# Fitting a nanobody to a DUF952 protein

The target, a DUF952 domain-containing protein from Spirosomataceae: MATIYHITTKDWWATFENLDYYESPTFNEETFIHLSTTEQVSGVLERYYAGQTNLLKLHVDTEKLSAALKYEQATNNEYFPHLYGRLNKSAVLVVEFI

The starting nanobody: QVKLQESGGGLVQPGESLTLSCAVSVRISSFSVLGWYRQAPGKQREMVASIFKNGRTNYLDSVKGRFTVSRDNTKNTVKLQMNSLKPEDTAIYYCNAIKSKRPGYDMYWGQGTQVTVSS

This is the structural model for those sequences.
Amino acid sequence: MATIYHITTKDWWATFENLDYYESPTFNEETFIHLSTTEQVSGVLERYYAGQTNLLKLHVDTEKLSAALKYEQATNNEYFPHLYGRLNKSAVLVVEFI
Amino acid sequence: QVKLQESGGGLVQPGESLTLSCAVSVRISSFSVLGWYRQAPGKQREMVASIFKNGRTNYLDSVKGRFTVSRDNTKNTVKLQMNSLKPEDTAIYYCNAIKSKRPGYDMYWGQGTQVTVSS
């Protein structure tokens, strides 16, 4: 089992409360959802979410994903997991308030 | 600096209509999602309506068919048309905008406008 993470807000996550899937706010523009490995999470929070409150860290089981997962080069030439499809909630192990 | 300012709230009778408007200090075409949330006393804030950059919309189930979200890129405004209002719609309504930082997002909130539907 490999666990990767997605950072979102409490209010945005709640909009999918009655659905069996989740989309990030930019999914319709980018066609994929940004995720992070364990080692990448702190950098993502610092670079992109500094000063924000009501954040959630979703713990995602890569073996339960229904959409294709690709590791692609992005910011700082690091390879980040990109999920090309909706995030099935059955792959979300933990919803952690941070 | 992004600022959102709501207007159009007030006191109405059941079955009446209100239009909420949100003035945005920057071009709204740059936001991935624009929309409206509401919070009633003692309740958690909930999404009411969202409009995406591509024009797709989402609505809270209890407001579908009664509420319509729209945007006017020329006037830099987001509107919520609220028809057939019910006492259960009583809340502070907040304008919301989400901007992508690729990756990551910023959420921006207005100060809120009160909508009261008499019971």
């Amino acid at each position: 089992m490999a666990t990767i993470y997605h950072i979102t807000t409490k209010d945005w996550w709640a909009t999918f409360e009655n659905l069996d899937y989740y989309e990030s706010p930019t999914f319709n523009e980018e066609t994929f959802i940004h995720l992070s490995t364990t080692e990448q999470v702190s950098g993502v929070l610092e670079r992109y979410y500094a000063g924000q409150t009501n954040l959630l860290k979703l713990h995602v089981d890569t073996e339960k994903l229904s959409a294709a997962l690709k590791y692609e080069q992005a910011t700082n030439n690091e390879y980040f997991p990109h999920l090309y499809g909706r995030l099935n909630k059955s792959a979300v192990l933990v919803v952690e308030f941070i | 600096q992004v600022k959102l300012q709501e207007s159009g709230g007030g006191l109405v009778q059941p079955g009446e209509s209100l239009t909420l408007s949100c003035a945005v200090s920057v071009r709204i075409s740059s936001f991935s999602v624009l929309g409206w949330y509401r919070q009633a006393p003692g309740k958690q804030r909930e999404m009411v309506a969202s409009i995406f950059k591509n024009g797709r919309t989402n609505y809270l189930d209890s407001v579908k068919g009664r509420f319509t979200v729209s945007r006017d890129n020329t006037k830099n405004t987001v509107k919520l048309q609220m028809n057939s209002l019910k006492p259960e719609d009583t809340a502070i309504y907040y304008c919301n905008a989400i901007k992508s930082k690729r990756p990551g997002y910023d959420m921006y909130w207005g100060q809120g406008t009160q909508v009261t539907v008499s019971s």

The target's Trp12 and Pro25 form a nonpolar patch, met by the nanobody's Val33, Phe52 and Ile98. CDR1 and CDR2 approach an acidic stretch that includes the target's Glu23 and Glu29, while CDR3 reaches its Thr9, Glu30, Tyr48, Tyr49 and Gln52. Numbering is sequential along each chain, not by an antibody scheme.

All structures and effects on binding here are computed estimates, not measurements. Each candidate is made from the running best, initially the starting nanobody, and replaces it only if superior by the score. Mutated residues always belong to the nanobody, and their contact partners to the target.

## Across the three CDRs

What happens with Lys53 to His and Tyr105 to His? The lysine forms a salt bridge with Glu29. The tyrosine lies against Ser24, Pro25, Thr26 and Tyr49, hydrogen-bonding to Ser24 and, through its backbone, to Tyr49 and Gln52.

The result is a large predicted loss, with no reliable placement on the target. Mostly uncharged histidine may weaken the salt bridge, fill the tyrosine's space poorly, or both.

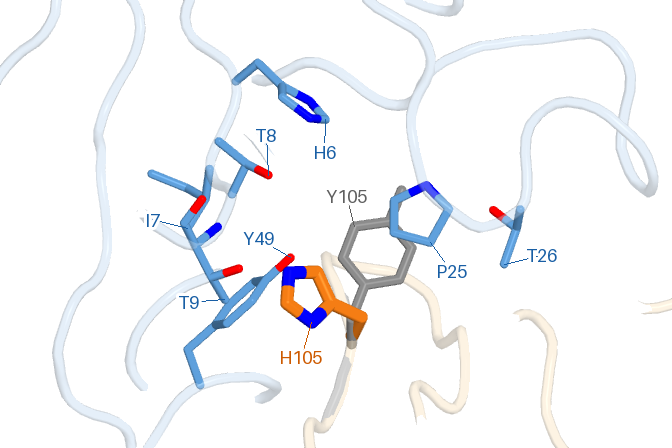
Tyr105 to His, overlaid on the earlier pose, with the old side chain gray, the new one orange and target residues, including Pro25, Thr26 and Tyr49, blue. Dashes in these pictures mark polar contacts in a single prediction; only those that persist from model to model count as bonds in the text.

How does Gly104 to Leu fare, at a CDR3 position that only grazes Tyr48 and Tyr49?

Predicted affinity decreases sharply. The binding mode is uncertain, but the loop may need glycine's small size or backbone freedom.

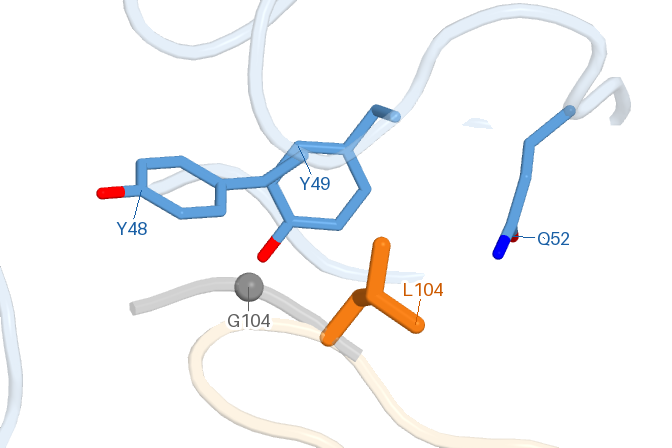
Gly104 to Leu, beside the target's Tyr48, Tyr49 and Gln52.

Ile98 rests on Trp12 and Pro25, while Lys101 lies against Tyr48 and hydrogen-bonds to its backbone. What follows from Ile98 to Met with Lys101 to Asn?

The pair is predicted to be deleterious and yields no dependable pose. Flexible methionine might fit the patch less snugly, though either mutation could be responsible.

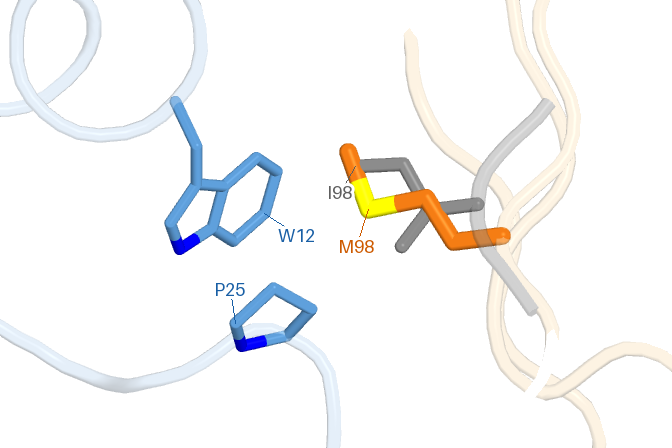
Ile98 to Met, with the target's Trp12 and Pro25.

What about Arg56 to Ser with Gly104 to Tyr? The arginine pairs with Glu23 and hydrogen-bonds to Asn28, but sits near the like-charged Arg86. The glycine skims Tyr48 and Tyr49.

This candidate is expected to hurt greatly, and its contacts are unresolved. Removing the salt bridge may contribute, and the leucine result suggests that bulk at 104 does too.

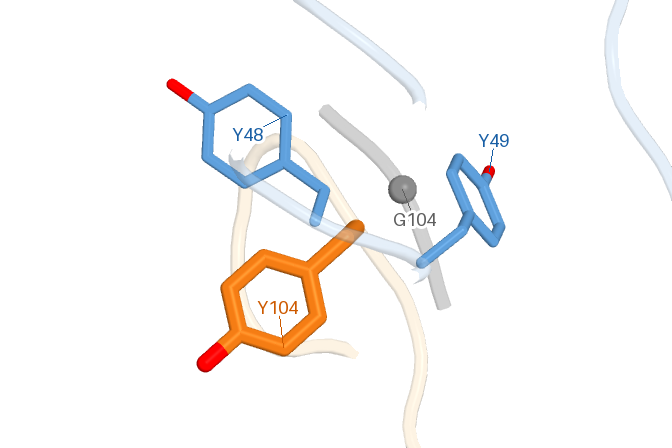
Gly104 to Tyr, near the target's Tyr48 and Tyr49.

Ser32 hydrogen-bonds to Glu29, and Asp106 to Gln52. What do Ser32 to Gly and Asp106 to Gln do together?

They bring a large predicted loss, without a trustworthy complex to inspect. Losing the serine hydroxyl is a plausible cause, inseparable here from the change at 106.

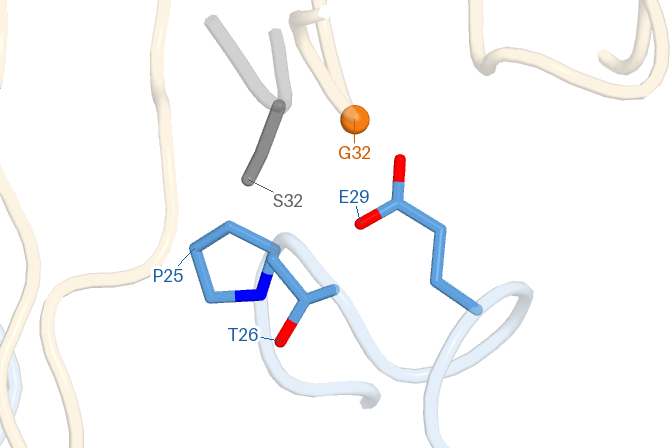
Ser32 to Gly, with the target's Pro25, Thr26 and Glu29.

How does Ser32 to Arg fare alone, replacing that hydrogen-bond partner of Glu29 with a positive charge?

It is predicted to be strongly deleterious. No clear pose emerges, but arginine may be too large for this spot despite its complementary charge.

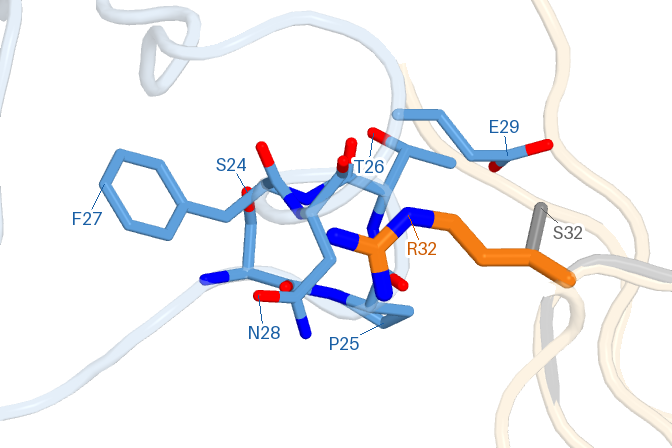
Ser32 to Arg, overlaid on the earlier pose beside the target's Ser24 through Glu29.

What if Ile98 to Phe and Lys101 to Trp put aromatic rings at the contacts with Trp12, Pro25 and Tyr48?

Predicted affinity decreases steeply, and the nanobody cannot be placed with confidence. Rings need room to stack, which one or both positions may lack.

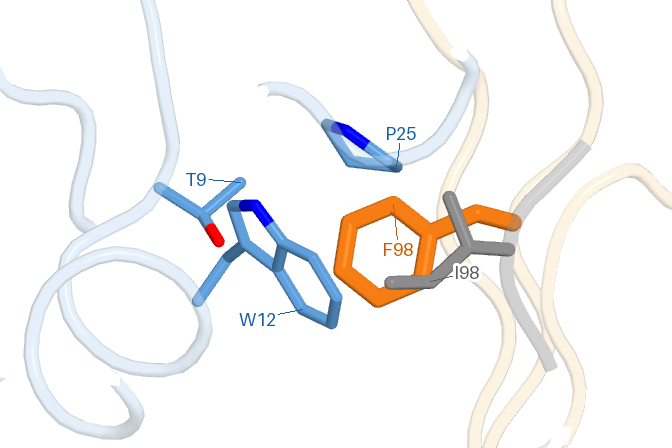
Ile98 to Phe, with the target's Thr9, Trp12 and Pro25.

## CDR3 along the target's Thr9, Pro25 and Tyr48

In the still unchanged nanobody, Met107 leans on Thr9. What does Met107 to Glu do?

It gives a predicted gain and becomes the running best. Glutamate still touches Thr9, but lies near the like-charged Asp11, while Ser100 loses its packing against Thr26 and Tyr105 its packing against Ser24. These contacts do not explain the gain.

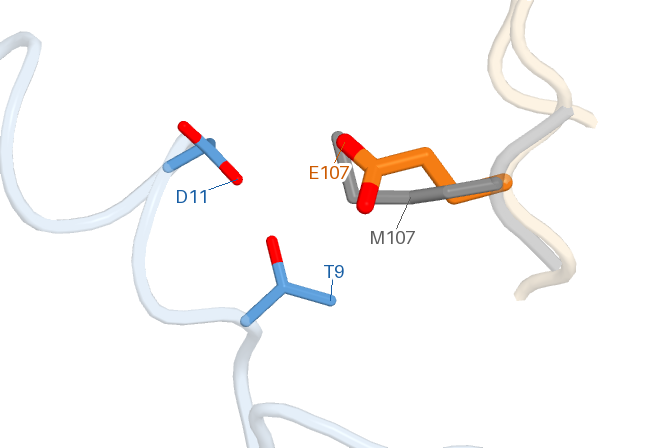
Met107 to Glu, beside the target's Thr9 and Asp11.

With Glu107 in place, what does Lys101 to Asn do alone, where lysine meets Tyr48 and bonds to its backbone?

A large predicted loss follows, with no settled pose. In this version of the loop, the shorter side chain may struggle to reach Tyr48.

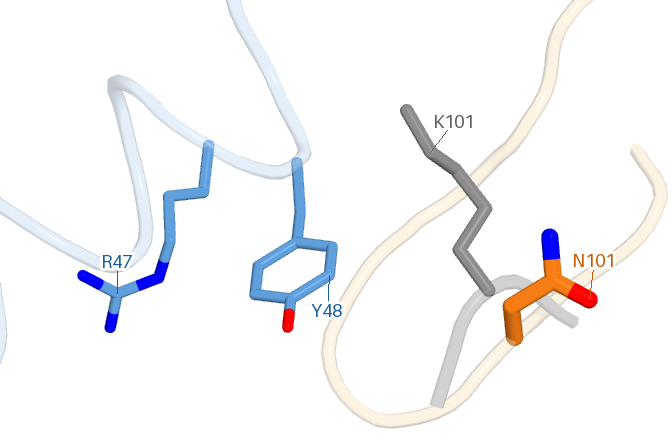
Lys101 to Asn, near the target's Arg47 and Tyr48.

What if Lys101 to Asn, at that Tyr48 contact, comes with Tyr105 to Phe? The tyrosine now rests on Pro25 and hydrogen-bonds to Thr8 and, by its backbone, to Gln52.

The pair is expected to hurt badly, and its geometry is uncertain. Removing the tyrosine hydroxyl evidently does not offset the asparagine in this setting.

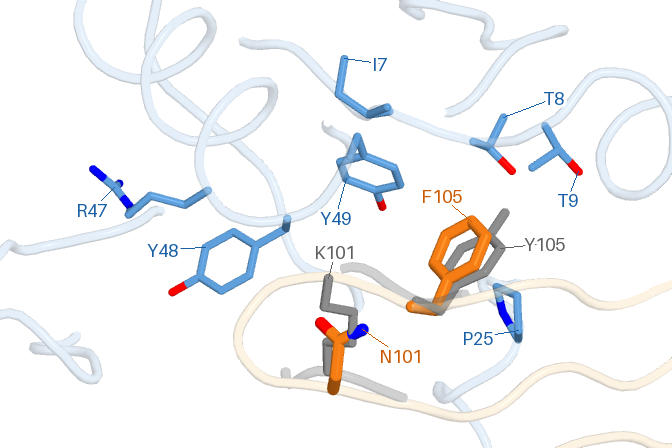
Tyr105 to Phe and Lys101 to Asn, overlaid on the earlier pose near the target's Thr8, Pro25 and Tyr48.

How do Ile98 to Leu and Tyr105 to Leu fare? Both old residues touch Pro25, with the isoleucine also against Trp12 and the tyrosine bonded to Thr8 and Gln52.

This candidate is far inferior by the score and has no convincing pose. Being hydrophobic seems insufficient: the branching at 98, the ring at 105 or both may matter.

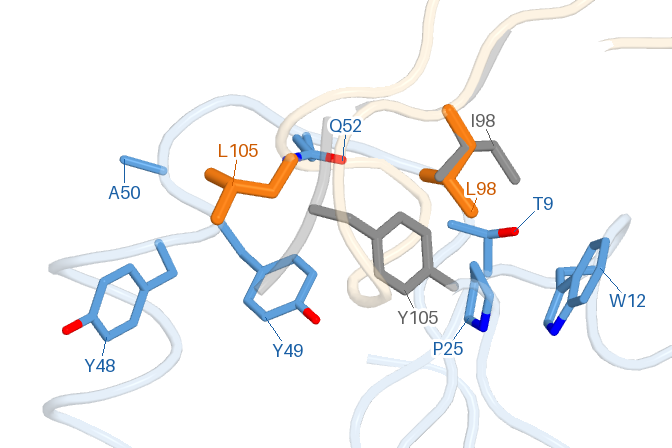
Tyr105 to Leu and Ile98 to Leu, overlaid on the earlier pose near the target's Trp12, Pro25 and Tyr49.

Arg102 now forms salt bridges with Glu29 and Glu30, and Asp106 hydrogen-bonds to Gln52. What comes of Arg102 to Gly with Asp106 to Leu?

Predicted affinity increases greatly, and both mutations join the running best. Gly102 only brushes His34 and Tyr48, while Leu106 lies against Gln52. Tyr105 gains packing with His6 and Ser24 but loses its backbone bond to Gln52, and Lys101 loses its bond to Tyr48. The contacts alone hardly explain such a gain; perhaps glycine lets the loop relax, or leucine is easier to bury than aspartate.

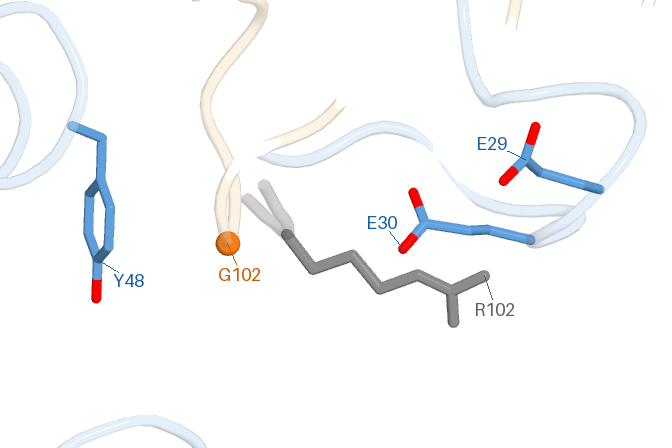
Arg102 to Gly, with the target's Glu29, Glu30 and Tyr48.

## The acidic stretch and neighboring CDR3 contacts

Asn54 in CDR2 scarcely reaches Asn28. What is the effect of Asn54 to Tyr?

It is predicted to be neutral and is not kept. The ring settles against Glu29, a contact that apparently adds little.

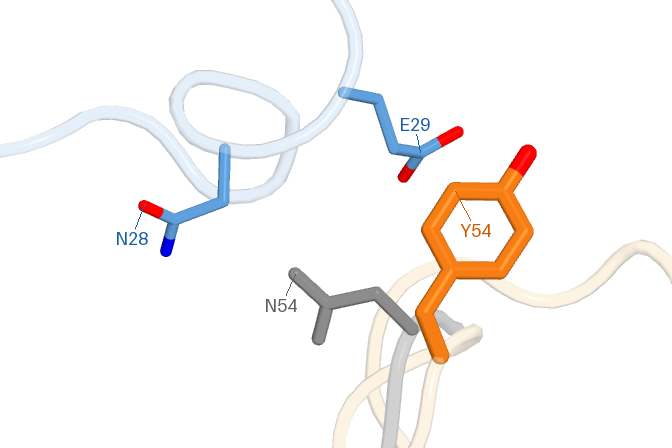
Asn54 to Tyr, beside the target's Asn28 and Glu29.

What about Lys53 to Phe with Tyr105 to His? The lysine pairs with Glu29, while the tyrosine contacts His6, Ser24, Pro25 and Thr26 and bonds through its backbone to Tyr49.

The predicted loss is large, leaving the pose in doubt. As in the first candidate, the charge at 53 and the larger ring at 105 disappear together, so neither can be singled out.

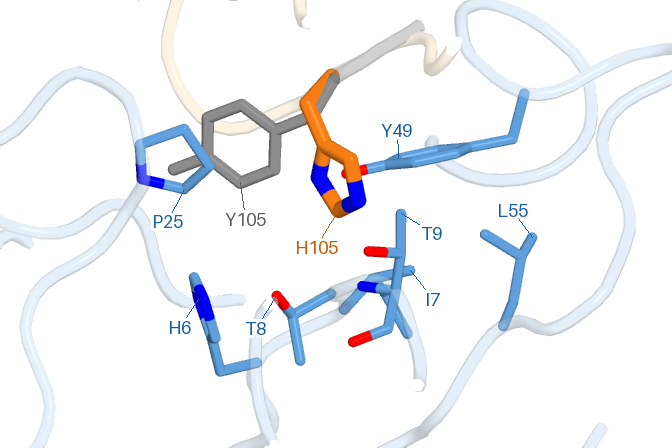
Tyr105 to His, overlaid on the earlier pose near the target's His6, Pro25 and Tyr49.

Ser100 has only a glancing contact with Thr26, and Leu106 rests on Gln52. How do Ser100 to Phe and Leu106 to Ile fare?

They are predicted to be strongly deleterious. Crowding at 100 is a reasonable guess, with neither a reliable structure nor a single mutation to confirm it.

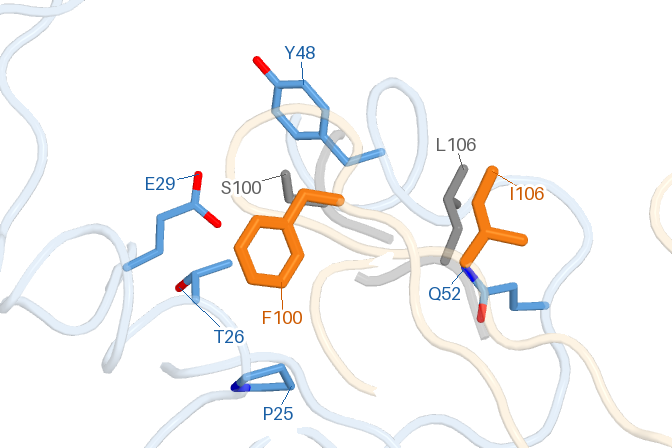
Ser100 to Phe and Leu106 to Ile, near the target's Thr26, Tyr48 and Gln52.

## CDR3 beside the target's Tyr49 and Gln52

What do Lys101 to Asn and Tyr105 to Phe do in the loop carrying Gly102 and Leu106? Here the lysine touches Tyr48 without a hydrogen bond, and the tyrosine ring lies among His6, Ser24, Pro25 and Thr26.

This time the pair is predicted to be beneficial, and it enters the running best. Asn101 touches Tyr48 and restores the bond to its backbone. Phe105 nestles against Thr8, Thr9, Pro25 and Tyr49, keeping the backbone bond to Tyr49. Since the same pair gives a large predicted loss in the earlier loop, the changes at 102 and 106 probably alter what their neighbors can accommodate.

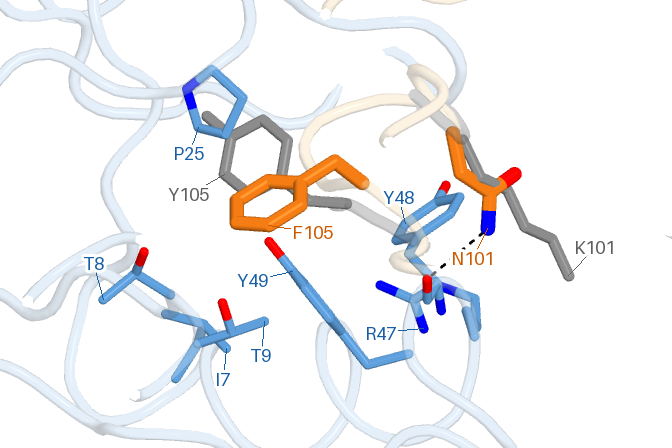
Tyr105 to Phe and Lys101 to Asn, with the target's Thr8, Thr9, Pro25, Tyr48 and Tyr49.

What happens when Leu106 to Val shortens the side chain lying against Gln52?

Predicted affinity is about unchanged, so leucine stays. Valine keeps the contact, and Phe105 gains a backbone bond to Gln52. Either side chain appears adequate here.

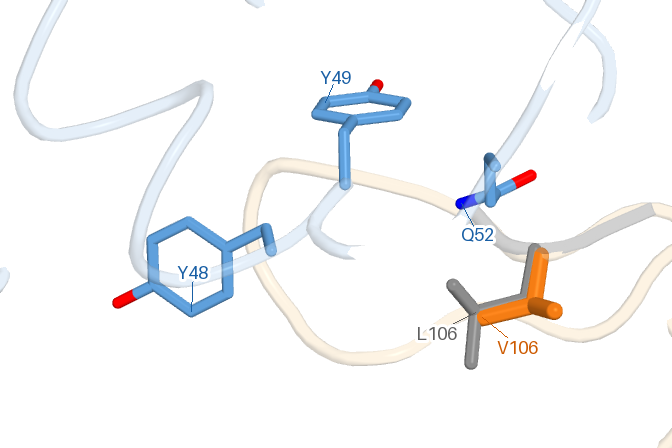
Leu106 to Val, near the target's Tyr48, Tyr49 and Gln52.

Phe105 contacts Thr8, Thr9, Pro25 and Tyr49, and Leu106 contacts Gln52. What follows when Phe105 to Tyr and Leu106 to Asp restore the starting residues?

The candidate is inferior by the score. Tyr105 shifts toward His6, Ser24 and Thr26. Asp106 and the Tyr105 backbone hydrogen-bond to Gln52, while Glu107 loses its backbone bond to that residue. This loop may prefer the less polar pair, which costs less to remove from water.

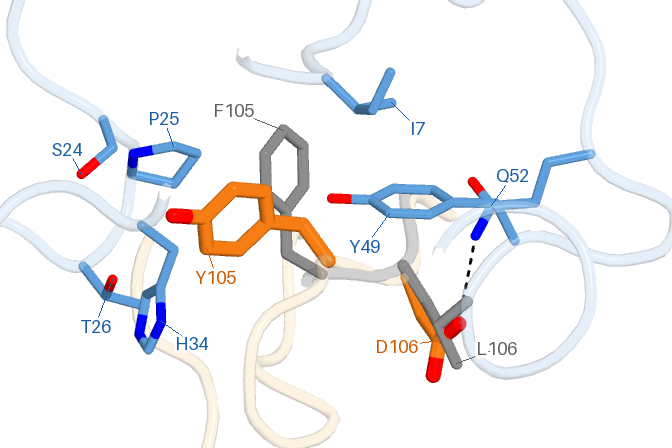
Phe105 to Tyr and Leu106 to Asp, with the target's Ser24, Pro25, Thr26, Tyr49 and Gln52.

Glu107, still near Asp11, now touches and hydrogen-bonds to Thr9, and its backbone bonds to Gln52. What does Glu107 to Gly do?

It is expected to hurt, so glutamate stays. Only the backbone bond survives at 107, and Arg56 ends up near the like-charged Arg86. The Thr9 contact, or a less flexible backbone, seems worth more than relief from repulsion by Asp11.

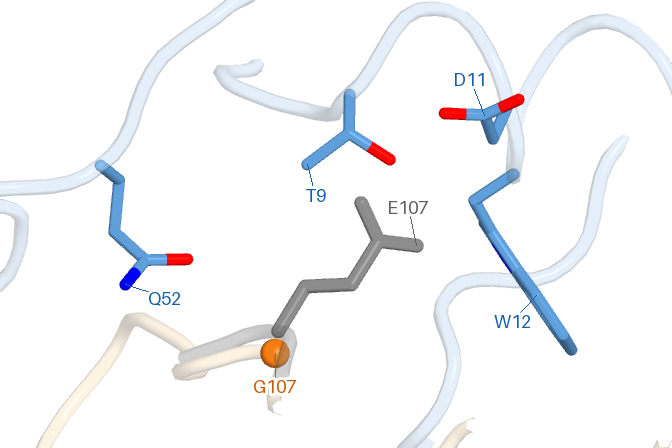
Glu107 to Gly, with the target's Thr9, Asp11, Trp12 and Gln52.

## The whole interface

The overall best carries Lys101 to Asn, Arg102 to Gly, Tyr105 to Phe, Asp106 to Leu and Met107 to Glu, all in CDR3. It shows a large predicted gain over the start, with a confidently modelled interface.

Its sequence: QVKLQESGGGLVQPGESLTLSCAVSVRISSFSVLGWYRQAPGKQREMVASIFKNGRTNYLDSVKGRFTVSRDNTKNTVKLQMNSLKPEDTAIYYCNAIKSNGPGFLEYWGQGTQVTVSS

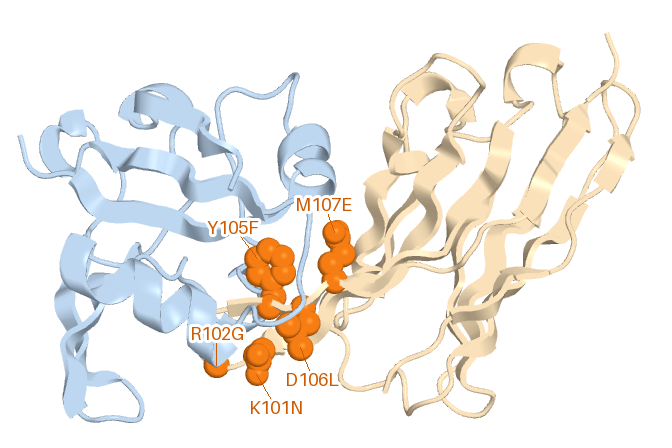
The final complex, with the target pale blue, the nanobody pale orange and side chains that differ from the start as orange spheres.

The predictions favor hydrophobic cover for the target's Trp12 and Pro25, supplied by the nanobody's Val33, Phe52, Ile98 and Phe105. Around this core, the target's acids take polar or positive partners: Ser32 and Lys53 for Glu29, Arg56 for Glu23, and framework Arg45 for Asp11. The nanobody's Tyr37, Met47 and Trp109, never varied here, add packing against the helix bearing Asp11 and Thr15.

In CDR3, the predictions favor glycines at 102 and 104, with Pro103 between them against the target's His34 and Tyr48. They also favor leucine or valine at 106 against Gln52, and glutamate at 107 against Thr9. Asn101 with Phe105 is favored only once Gly102 and Leu106 are present.

They argue against arginine at 32 and bulk at 104 and, less certainly because the mutations come in pairs, against large rings at 98, 100 and 101 or replacing Lys53. Overall, they seem to reward a CDR3 that fits as a whole more than one that keeps every salt bridge.